The target is a plasmid stabilization protein from an unclassified Novosphingobium.

Target sequence: MHEVRISRQAQADLEEIQLRSLTEFGAPTTRAFMAGFDDIFARLKMYPLVGRVRPEYGRNVRSCLRAPYLVLYRFEADIVSIQRILHSSRRTEPLGKGEP

Starting nanobody (both chains are numbered sequentially): QVQLVESGGGSVQAGGSLRLSCAASGVTSIGGVIGWFRQAPGKQREFVAAISSRRGRAYYADSVKGRFTITRDNAKNTMYLQMDSLKPEDTAVYYCNAFFLTSGGLLEYYWGQGTQVTVSS

Folding the sequences together gives this model.
Amino acid sequence: MHEVRISRQAQADLEEIQLRSLTEFGAPTTRAFMAGFDDIFARLKMYPLVGRVRPEYGRNVRSCLRAPYLVLYRFEADIVSIQRILHSSRRTEPLGKGEP
Amino acid sequence: QVQLVESGGGSVQAGGSLRLSCAASGVTSIGGVIGWFRQAPGKQREFVAAISSRRGRAYYADSVKGRFTITRDNAKNTMYLQMDSLKPEDTAVYYCNAFFLTSGGLLEYYWGQGTQVTVSS
């Protein structure tokens, strides 16, 4: 199994997704929805190359879909690094401007 | 082990105020969302308020906006819910809830034991 690391930006993305879902749909729906991200992370521990290659986001960047969100990750040196978790509608915005 | 301990529940007359506290222990320094849910007799547990650990951003259910305020004290690892202008329909068991990301990339959820809030007309 490979190590999965979640970046500070991706952690903030997950917090925003959870908060938004809690206010709109309540706890049971939000818990079920957020479990889908756990499933993706568990899958990437076993199969880090399963995601679609995304050269437009950078070298070694891949994606997994948890609709309506896109999980962007990089696999390098046997480590899966979760970079961002973005709503699919934001894919049209420039990404280089989101540096911390 | 992560533990959440609620305090501050009790009985109050309508229009009164209460302040709930949720103290978290066993937490190192992972990002997360901590908040309050409530369950009235015969009803499903419902969202009340939550605050993010990283940015301190707060969200509220429509039924409590303008009356309840959630804050956190990071030095004490404690979250507060100030409840003002209380109504009889606010009567419920209030549960602290926390969501933490582990070092292994797993999302873990923790609940407190609940504290009773009773608002008399």

All structures and binding outcomes here are computed predictions rather than measurements.

The first variant is V33I+L101P. Binder V33, in CDR1, rests against target E15, Q18 and L19, and L101, in CDR3, against target I6 and Q11. The predicted takeaway is that binding deteriorates. No reliable pose emerges, so new contacts cannot be assigned. Isoleucine may crowd the helix, or proline may distort CDR3, but the pair does not separate these possibilities.

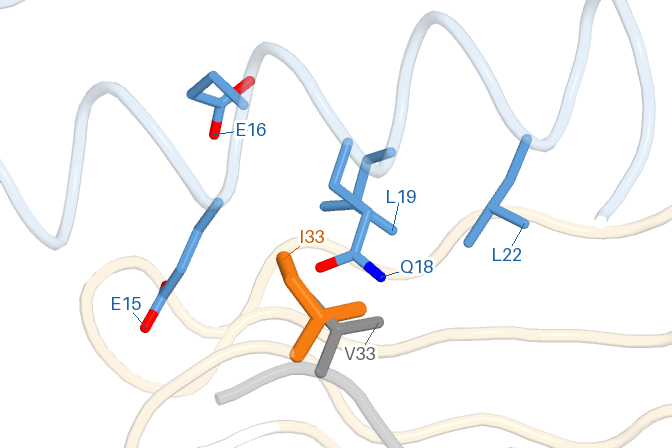
V33I is shown with target E15, E16, Q18, L19 and L22; in all close-ups the old side chain is gray, the new one orange and the target's residues blue. Each close-up shows one of several predicted models, with close polar atoms joined by dashes; the text goes by what most predictions agree on, which may be fewer bonds.

G31E+S53W changes CDR1 G31, which has no consistent target contact, and CDR2 S53, which hydrogen-bonds to target E15. The pair makes predicted binding weaker, and the complex cannot be modelled with confidence. Plausibly, tryptophan is too bulky for the serine's place, or the added glutamate is repelled by the acidic E15.

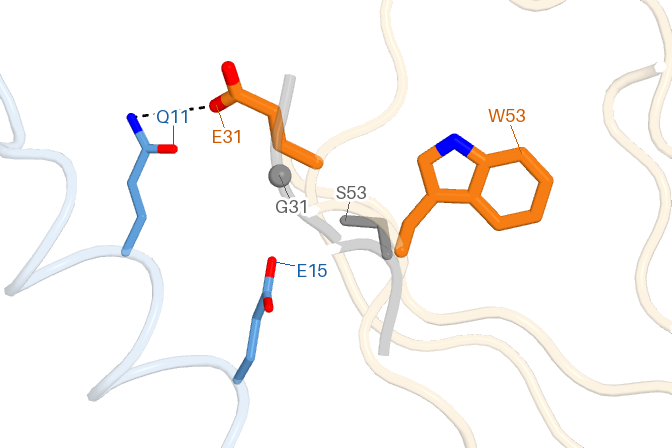
G31E+S53W is shown with target Q11 and E15.

R57T+Y109L replaces CDR2 R57, which forms a salt bridge with target E16, and CDR3 Y109, which lies against target R31. In the model, this variant behaves as a binder equivalent to the incumbent, still the starting design. T57 touches and hydrogen-bonds to E16, and L109 keeps the R31 contact. Binder R55 also reaches E16, while binder Y59 loses its hydrogen bond there. A neutral donor apparently can stand in for the salt bridge.

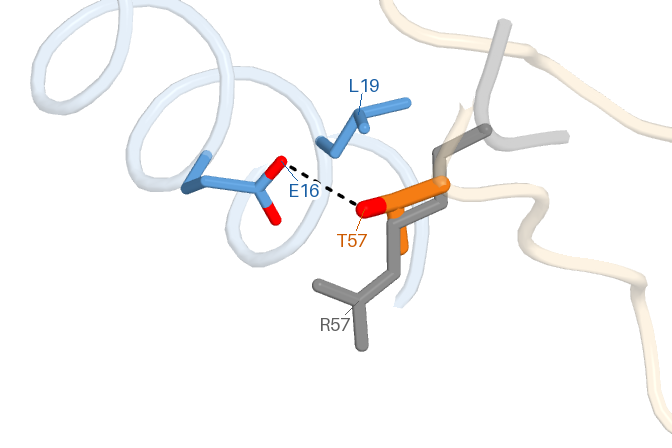
R57T is shown with target E16 and L19.

G32S+V33S alters CDR1, where G32 grazes target E15 and V33 meets E15, Q18 and L19. As for the consequences, predicted binding holds. S32 remains marginal, and S33 keeps E15 and L19 but gives up Q18. Binder R55 gains contact with target E16, and binder Y59 leaves target T23. Small polar side chains seem tolerable here, without offering an advantage.

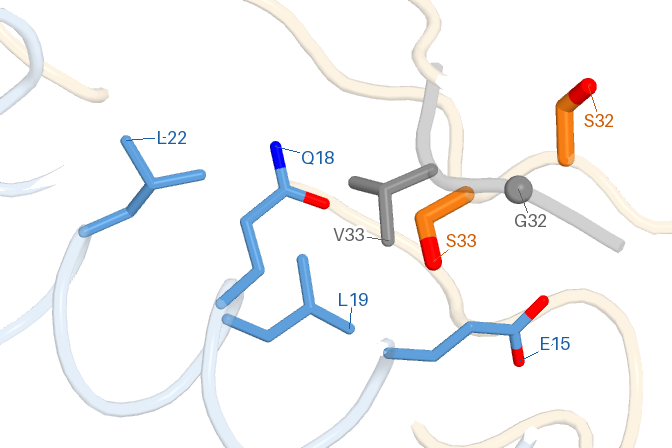
G32S+V33S is shown with target E15, Q18, L19 and L22.

G31Y+S52L enlarges binder G31, which has no regular partner, and CDR2 S52, which sits against target E15. Following these edits, the target is predicted to be bound worse than by the incumbent. No dependable pose is obtained. Crowding near E15 is a reasonable guess, though either larger side chain could be responsible.

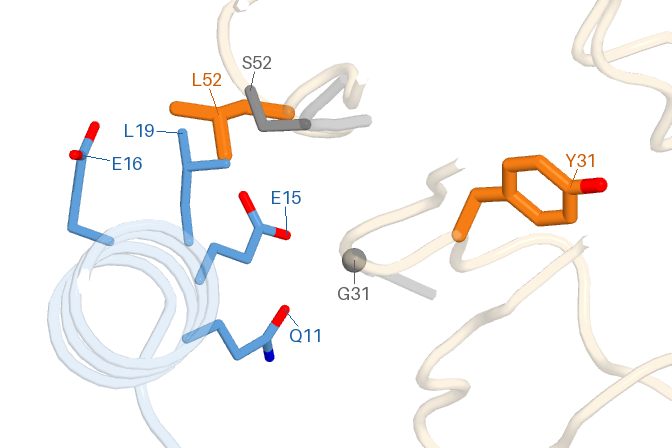
G31Y+S52L is shown with target Q11, E15, E16 and L19.

R55L+F99N+Y109T spans two loops. CDR2 R55 has no stable contact, while in CDR3 F99 touches target Q18 and Y109 touches target R31. The computed takeaway is that binding holds steady. L55 settles against target E16, N99 retains Q18, T109 hydrogen-bonds to R31, and binder S52 gains a hydrogen bond to target E15. These polar interactions may offset the loss of the aromatic rings.

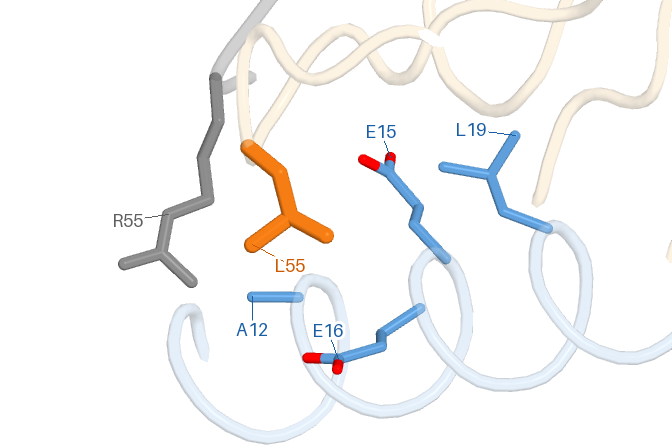
R55L is shown with target A12, E15, E16 and L19.

Y109P alone replaces the CDR3 tyrosine that leans on target R31. The edit makes predicted binding no different. Proline still touches R31, and binder F99 now does too, while binder L107 loses target M34. With leucine and threonine also accepted in combinations, position 109 appears to need no particular side chain.

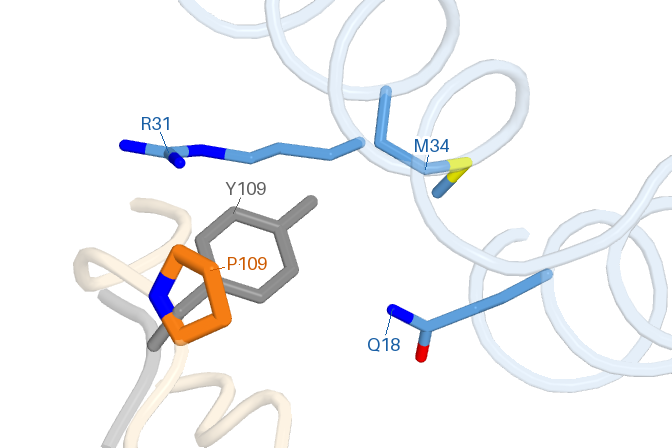
Y109P is shown with target Q18, R31 and M34.

R54Y+R57K+G105T changes CDR2 R54, which hydrogen-bonds to target Q11 and lies against Q11 and E15, along with R57, the salt-bridge partner of target E16. CDR3 G105 only skims target I6, D38 and F41. The variant is modelled as a binder on a par with the incumbent. Y54 touches target A12 and bonds to E15 through the backbone, K57 merely brushes E16 and L19, and T105 reaches target V4. The new contacts may compensate for those the arginines made.

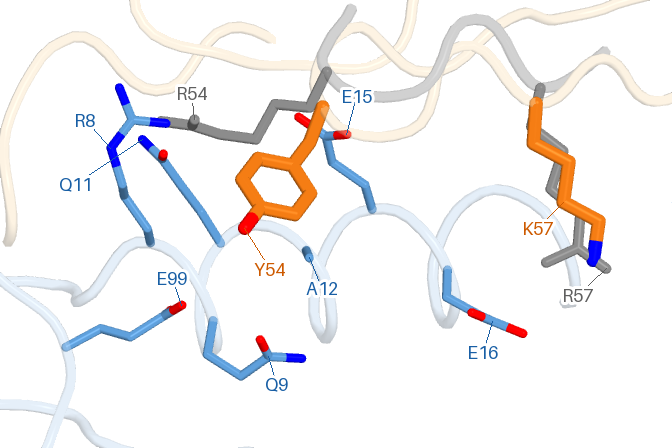
R54Y+R57K is shown with target residues including R8, Q11, A12, E15 and E16.

R54I+L106R again replaces R54, with its contacts to target Q11 and E15, together with CDR3 L106, which is at the fringe of target D38. Here the consequence is that predicted binding improves greatly, and the variant becomes the incumbent. I54 nestles against target R8, Q11, A12 and E15, with a backbone hydrogen bond to E15, while R106 stays peripheral. Isoleucine probably suits the alanine and the aliphatic stems of its polar neighbors on this helix. The contacts point to position 54, although a contribution from R106 cannot be excluded.

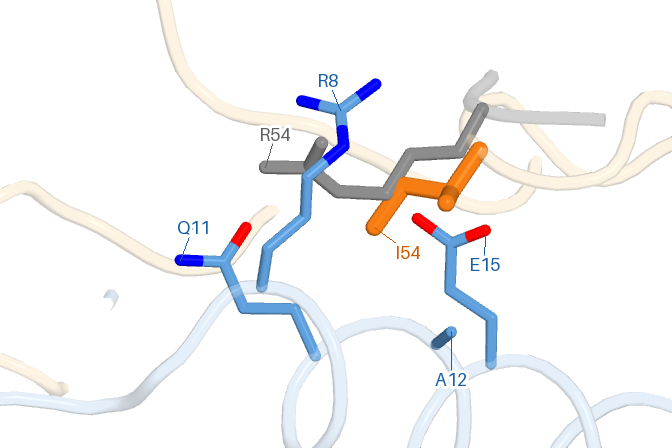
R54I is shown with target R8, Q11, A12 and E15.

G104L+G105S+L107Y reworks CDR3. G104 lightly touches target K45, and G105 lightly touches I6, D38 and F41. L107 lies against target M34 and D38, with a backbone hydrogen bond to D38. Following these edits, the target is expected to be bound about as well as by the incumbent. L104 makes a backbone hydrogen bond to K45, S105 meets F41, and Y107 preserves the leucine's contacts, while binder L101 loses target Q11. Backbone bonding may explain why quite different side chains fit at 104 and 107.

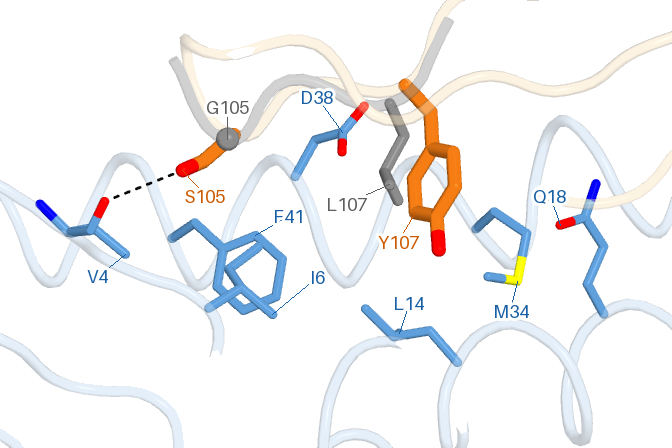
G105S+L107Y is shown with target residues including I6, M34, D38 and F41.

I54N puts a polar residue of similar size in place of the binder isoleucine that contacts target R8, Q11, A12 and E15. The takeaway from the prediction is that binding deteriorates sharply. N54 keeps only A12, and the backbone bond to E15 disappears. Binder R55 also moves away from target R84, but easing this like-charge encounter does not compensate. This single edit shows that the incumbent depends on I54, probably for its nonpolar surface and shape.

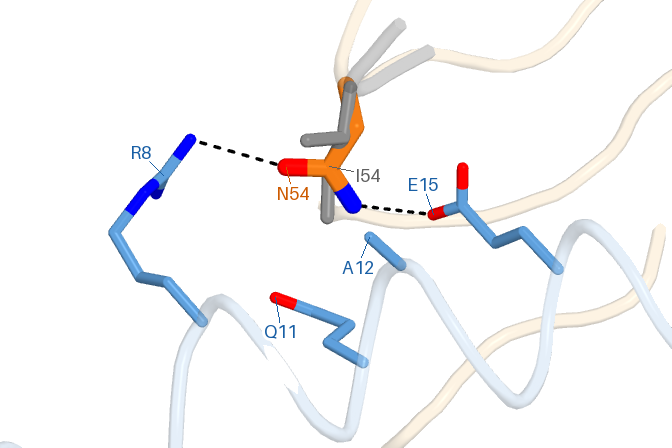
I54N is shown with target R8, Q11, A12 and E15.

G32E+S53R+R55H changes binder G32, which has a backbone hydrogen bond to target E15, and S53, which bonds to E15 through both backbone and side chain. R55 touches target A12 and sits near the like-charged R84. The combination makes predicted binding much weaker, and no trustworthy pose results. An acid beside E15 or a long arginine at 53 could disrupt the close hydrogen bonding, but no edit can be singled out.

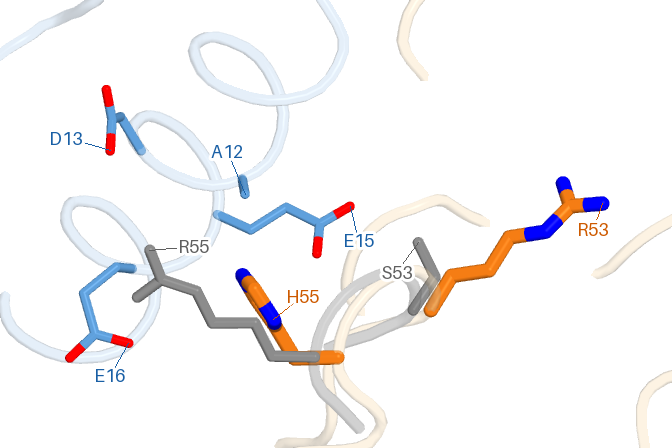
S53R+R55H is shown with target A12, D13, E15 and E16.

G31S adds a small side chain to a CDR1 position that just grazes target E15. The variant is predicted to behave much like the incumbent. S31 remains at the margin, while binder R55 gains a hydrogen bond to the backbone of target A12 and binder R57 lies against target E16. Position 31 seems to have room for serine but little to gain from it.

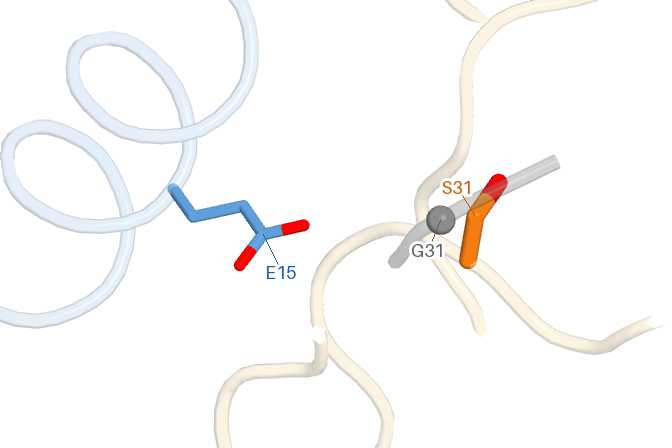
G31S is shown with target E15.

R57S shortens the CDR2 residue that forms the salt bridge with target E16. The computed consequence is that binding improves, and this variant becomes the incumbent. S57 hydrogen-bonds to E16, perhaps satisfying it without the cost of immobilizing a long, flexible side chain. The contacts do not fully explain the gain, since threonine made a similar bond without benefit, albeit alongside Y109L in the starting design.

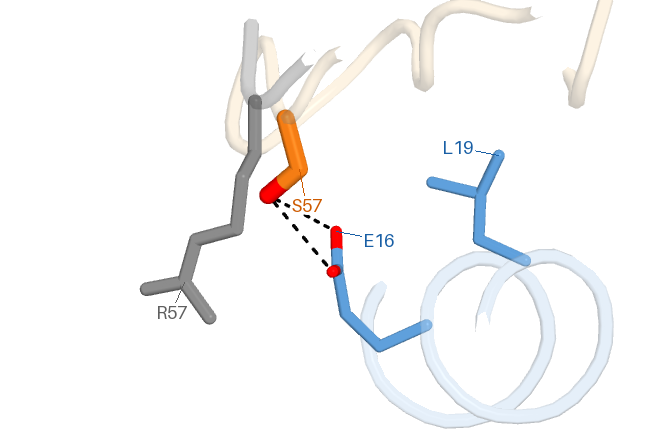
R57S is shown with target E16 and L19.

G104S+G105L+L107T returns to CDR3. G104 has a backbone hydrogen bond to target K45, G105 only skims I6, D38 and F41, and L107 touches D38 and bonds to it through the backbone. Following these edits, the target is predicted to be bound better than by the incumbent, and all three are carried forward. S104 keeps the K45 bond, and L105 fits against target V4, I6 and F41. T107 touches M34 and adds a side-chain hydrogen bond to D38. Binder F99 gains target T30 and R31, while binder L101 loses Q11. Leucine plausibly covers the hydrophobic patch between strand and helix more fully than threonine or serine did, though the credit belongs to the set.

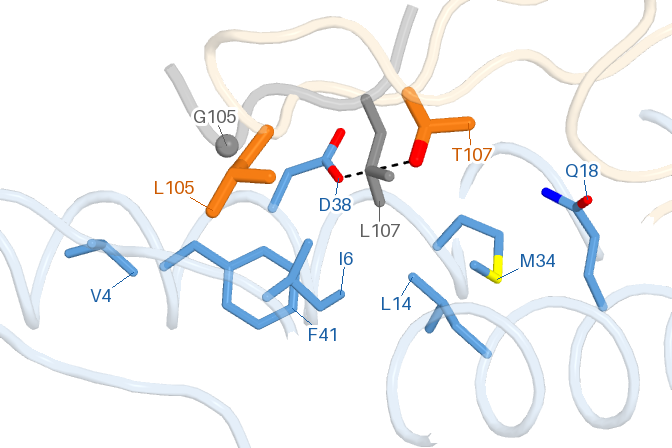
G105L+L107T is shown with target residues including V4, I6, M34, D38 and F41.

G32M+S52G replaces binder G32, with its backbone bond to target E15, and S52, which now hydrogen-bonds to target E16. The predicted takeaway is that binding holds steady. M32 lies against E15, and G52 retains only faint contact with E15 and L19. Binder Y59 bonds to E16 and trades target T23 for R20, framework F37 reaches target G26, and binder R55 leaves E16. Y59 may be taking over the serine's role.

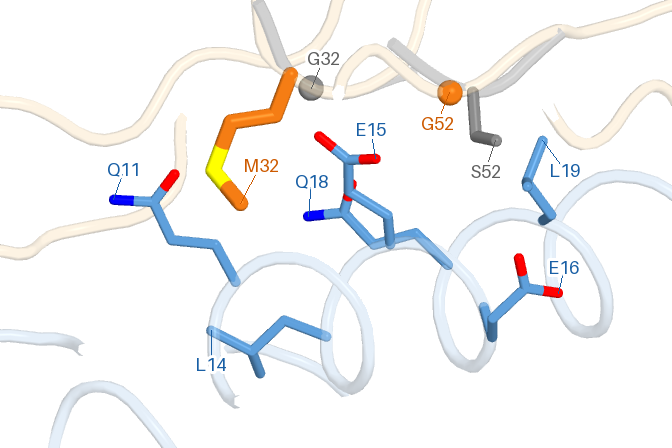
G32M+S52G is shown with target residues including E15, E16, Q18 and L19.

S52D+I54L+R55G alters CDR2. S52 hydrogen-bonds to target E16, and I54 contacts R8, Q11, A12 and E15. R55 touches A12 and E16 and forms a salt bridge with D13, near R84. These edits make predicted binding weaker, so the incumbent stays. D52 presses against the like-charged E15, and neither L54 nor G55 holds a lasting contact. Binder S57 loses its bond to E16, while Y59 gains one and touches target R20. Charge repulsion may displace the loop, so leucine itself cannot be judged from this variant.

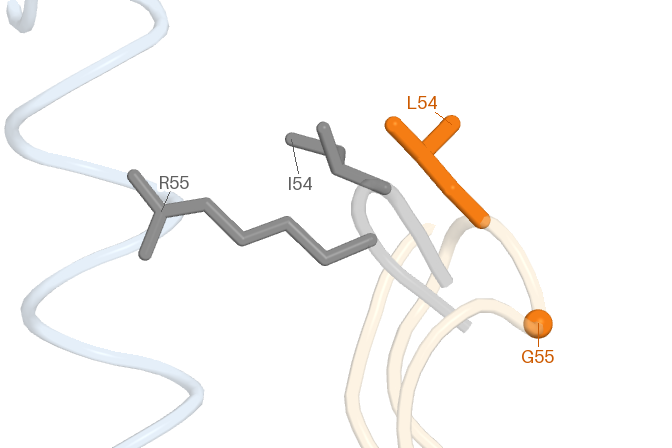
I54L+R55G is shown with the old binder laid onto the new pose, and no target residue is close enough to be drawn.

The best design overall carries R54I+R57S+G104S+G105L+L106R+L107T. It is predicted to bind far better than the starting nanobody, with a confidently modelled interface.

Final sequence: QVQLVESGGGSVQAGGSLRLSCAASGVTSIGGVIGWFRQAPGKQREFVAAISSIRGSAYYADSVKGRFTITRDNAKNTMYLQMDSLKPEDTAVYYCNAFFLTSSLRTEYYWGQGTQVTVSS

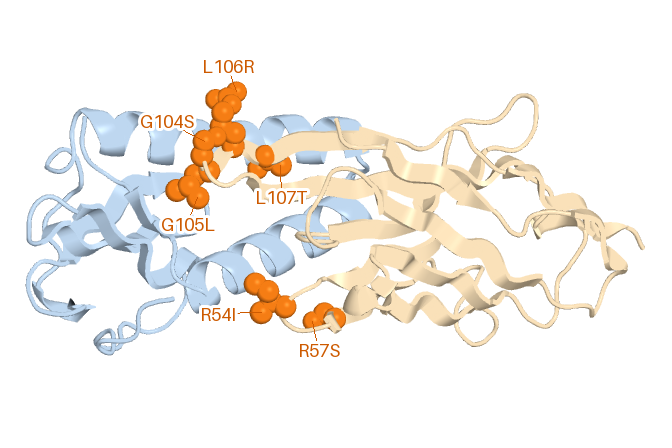
The whole final complex is shown with the target in pale blue, the binder in pale orange, and side chains that differ from the start as orange spheres.

The predictions favor a binder that grips the target helix running from R8 to T23. The clearest preference is for isoleucine at binder position 54, against target R8, Q11, A12 and E15. Around it, the acidic E15 and E16 are well served by small hydrogen-bond donors, namely serines at binder positions 52, 53 and 57. Binder V33, F37, F47 and Y59 cover the rest of this helix and nearby A27.

In CDR3, the favored combination places leucine at 105 on target V4, I6 and F41, threonine at 107 beside target M34 and D38, and a backbone bond from 104 to target K45. Position 109 is permissive.

The predictions argue against asparagine at 54. Less certainly, because the edits came in groups, they also disfavor acids near target E15 (binder positions 31, 32 and 52), bulky residues at 52 or 53, and the pairing V33I+L101P.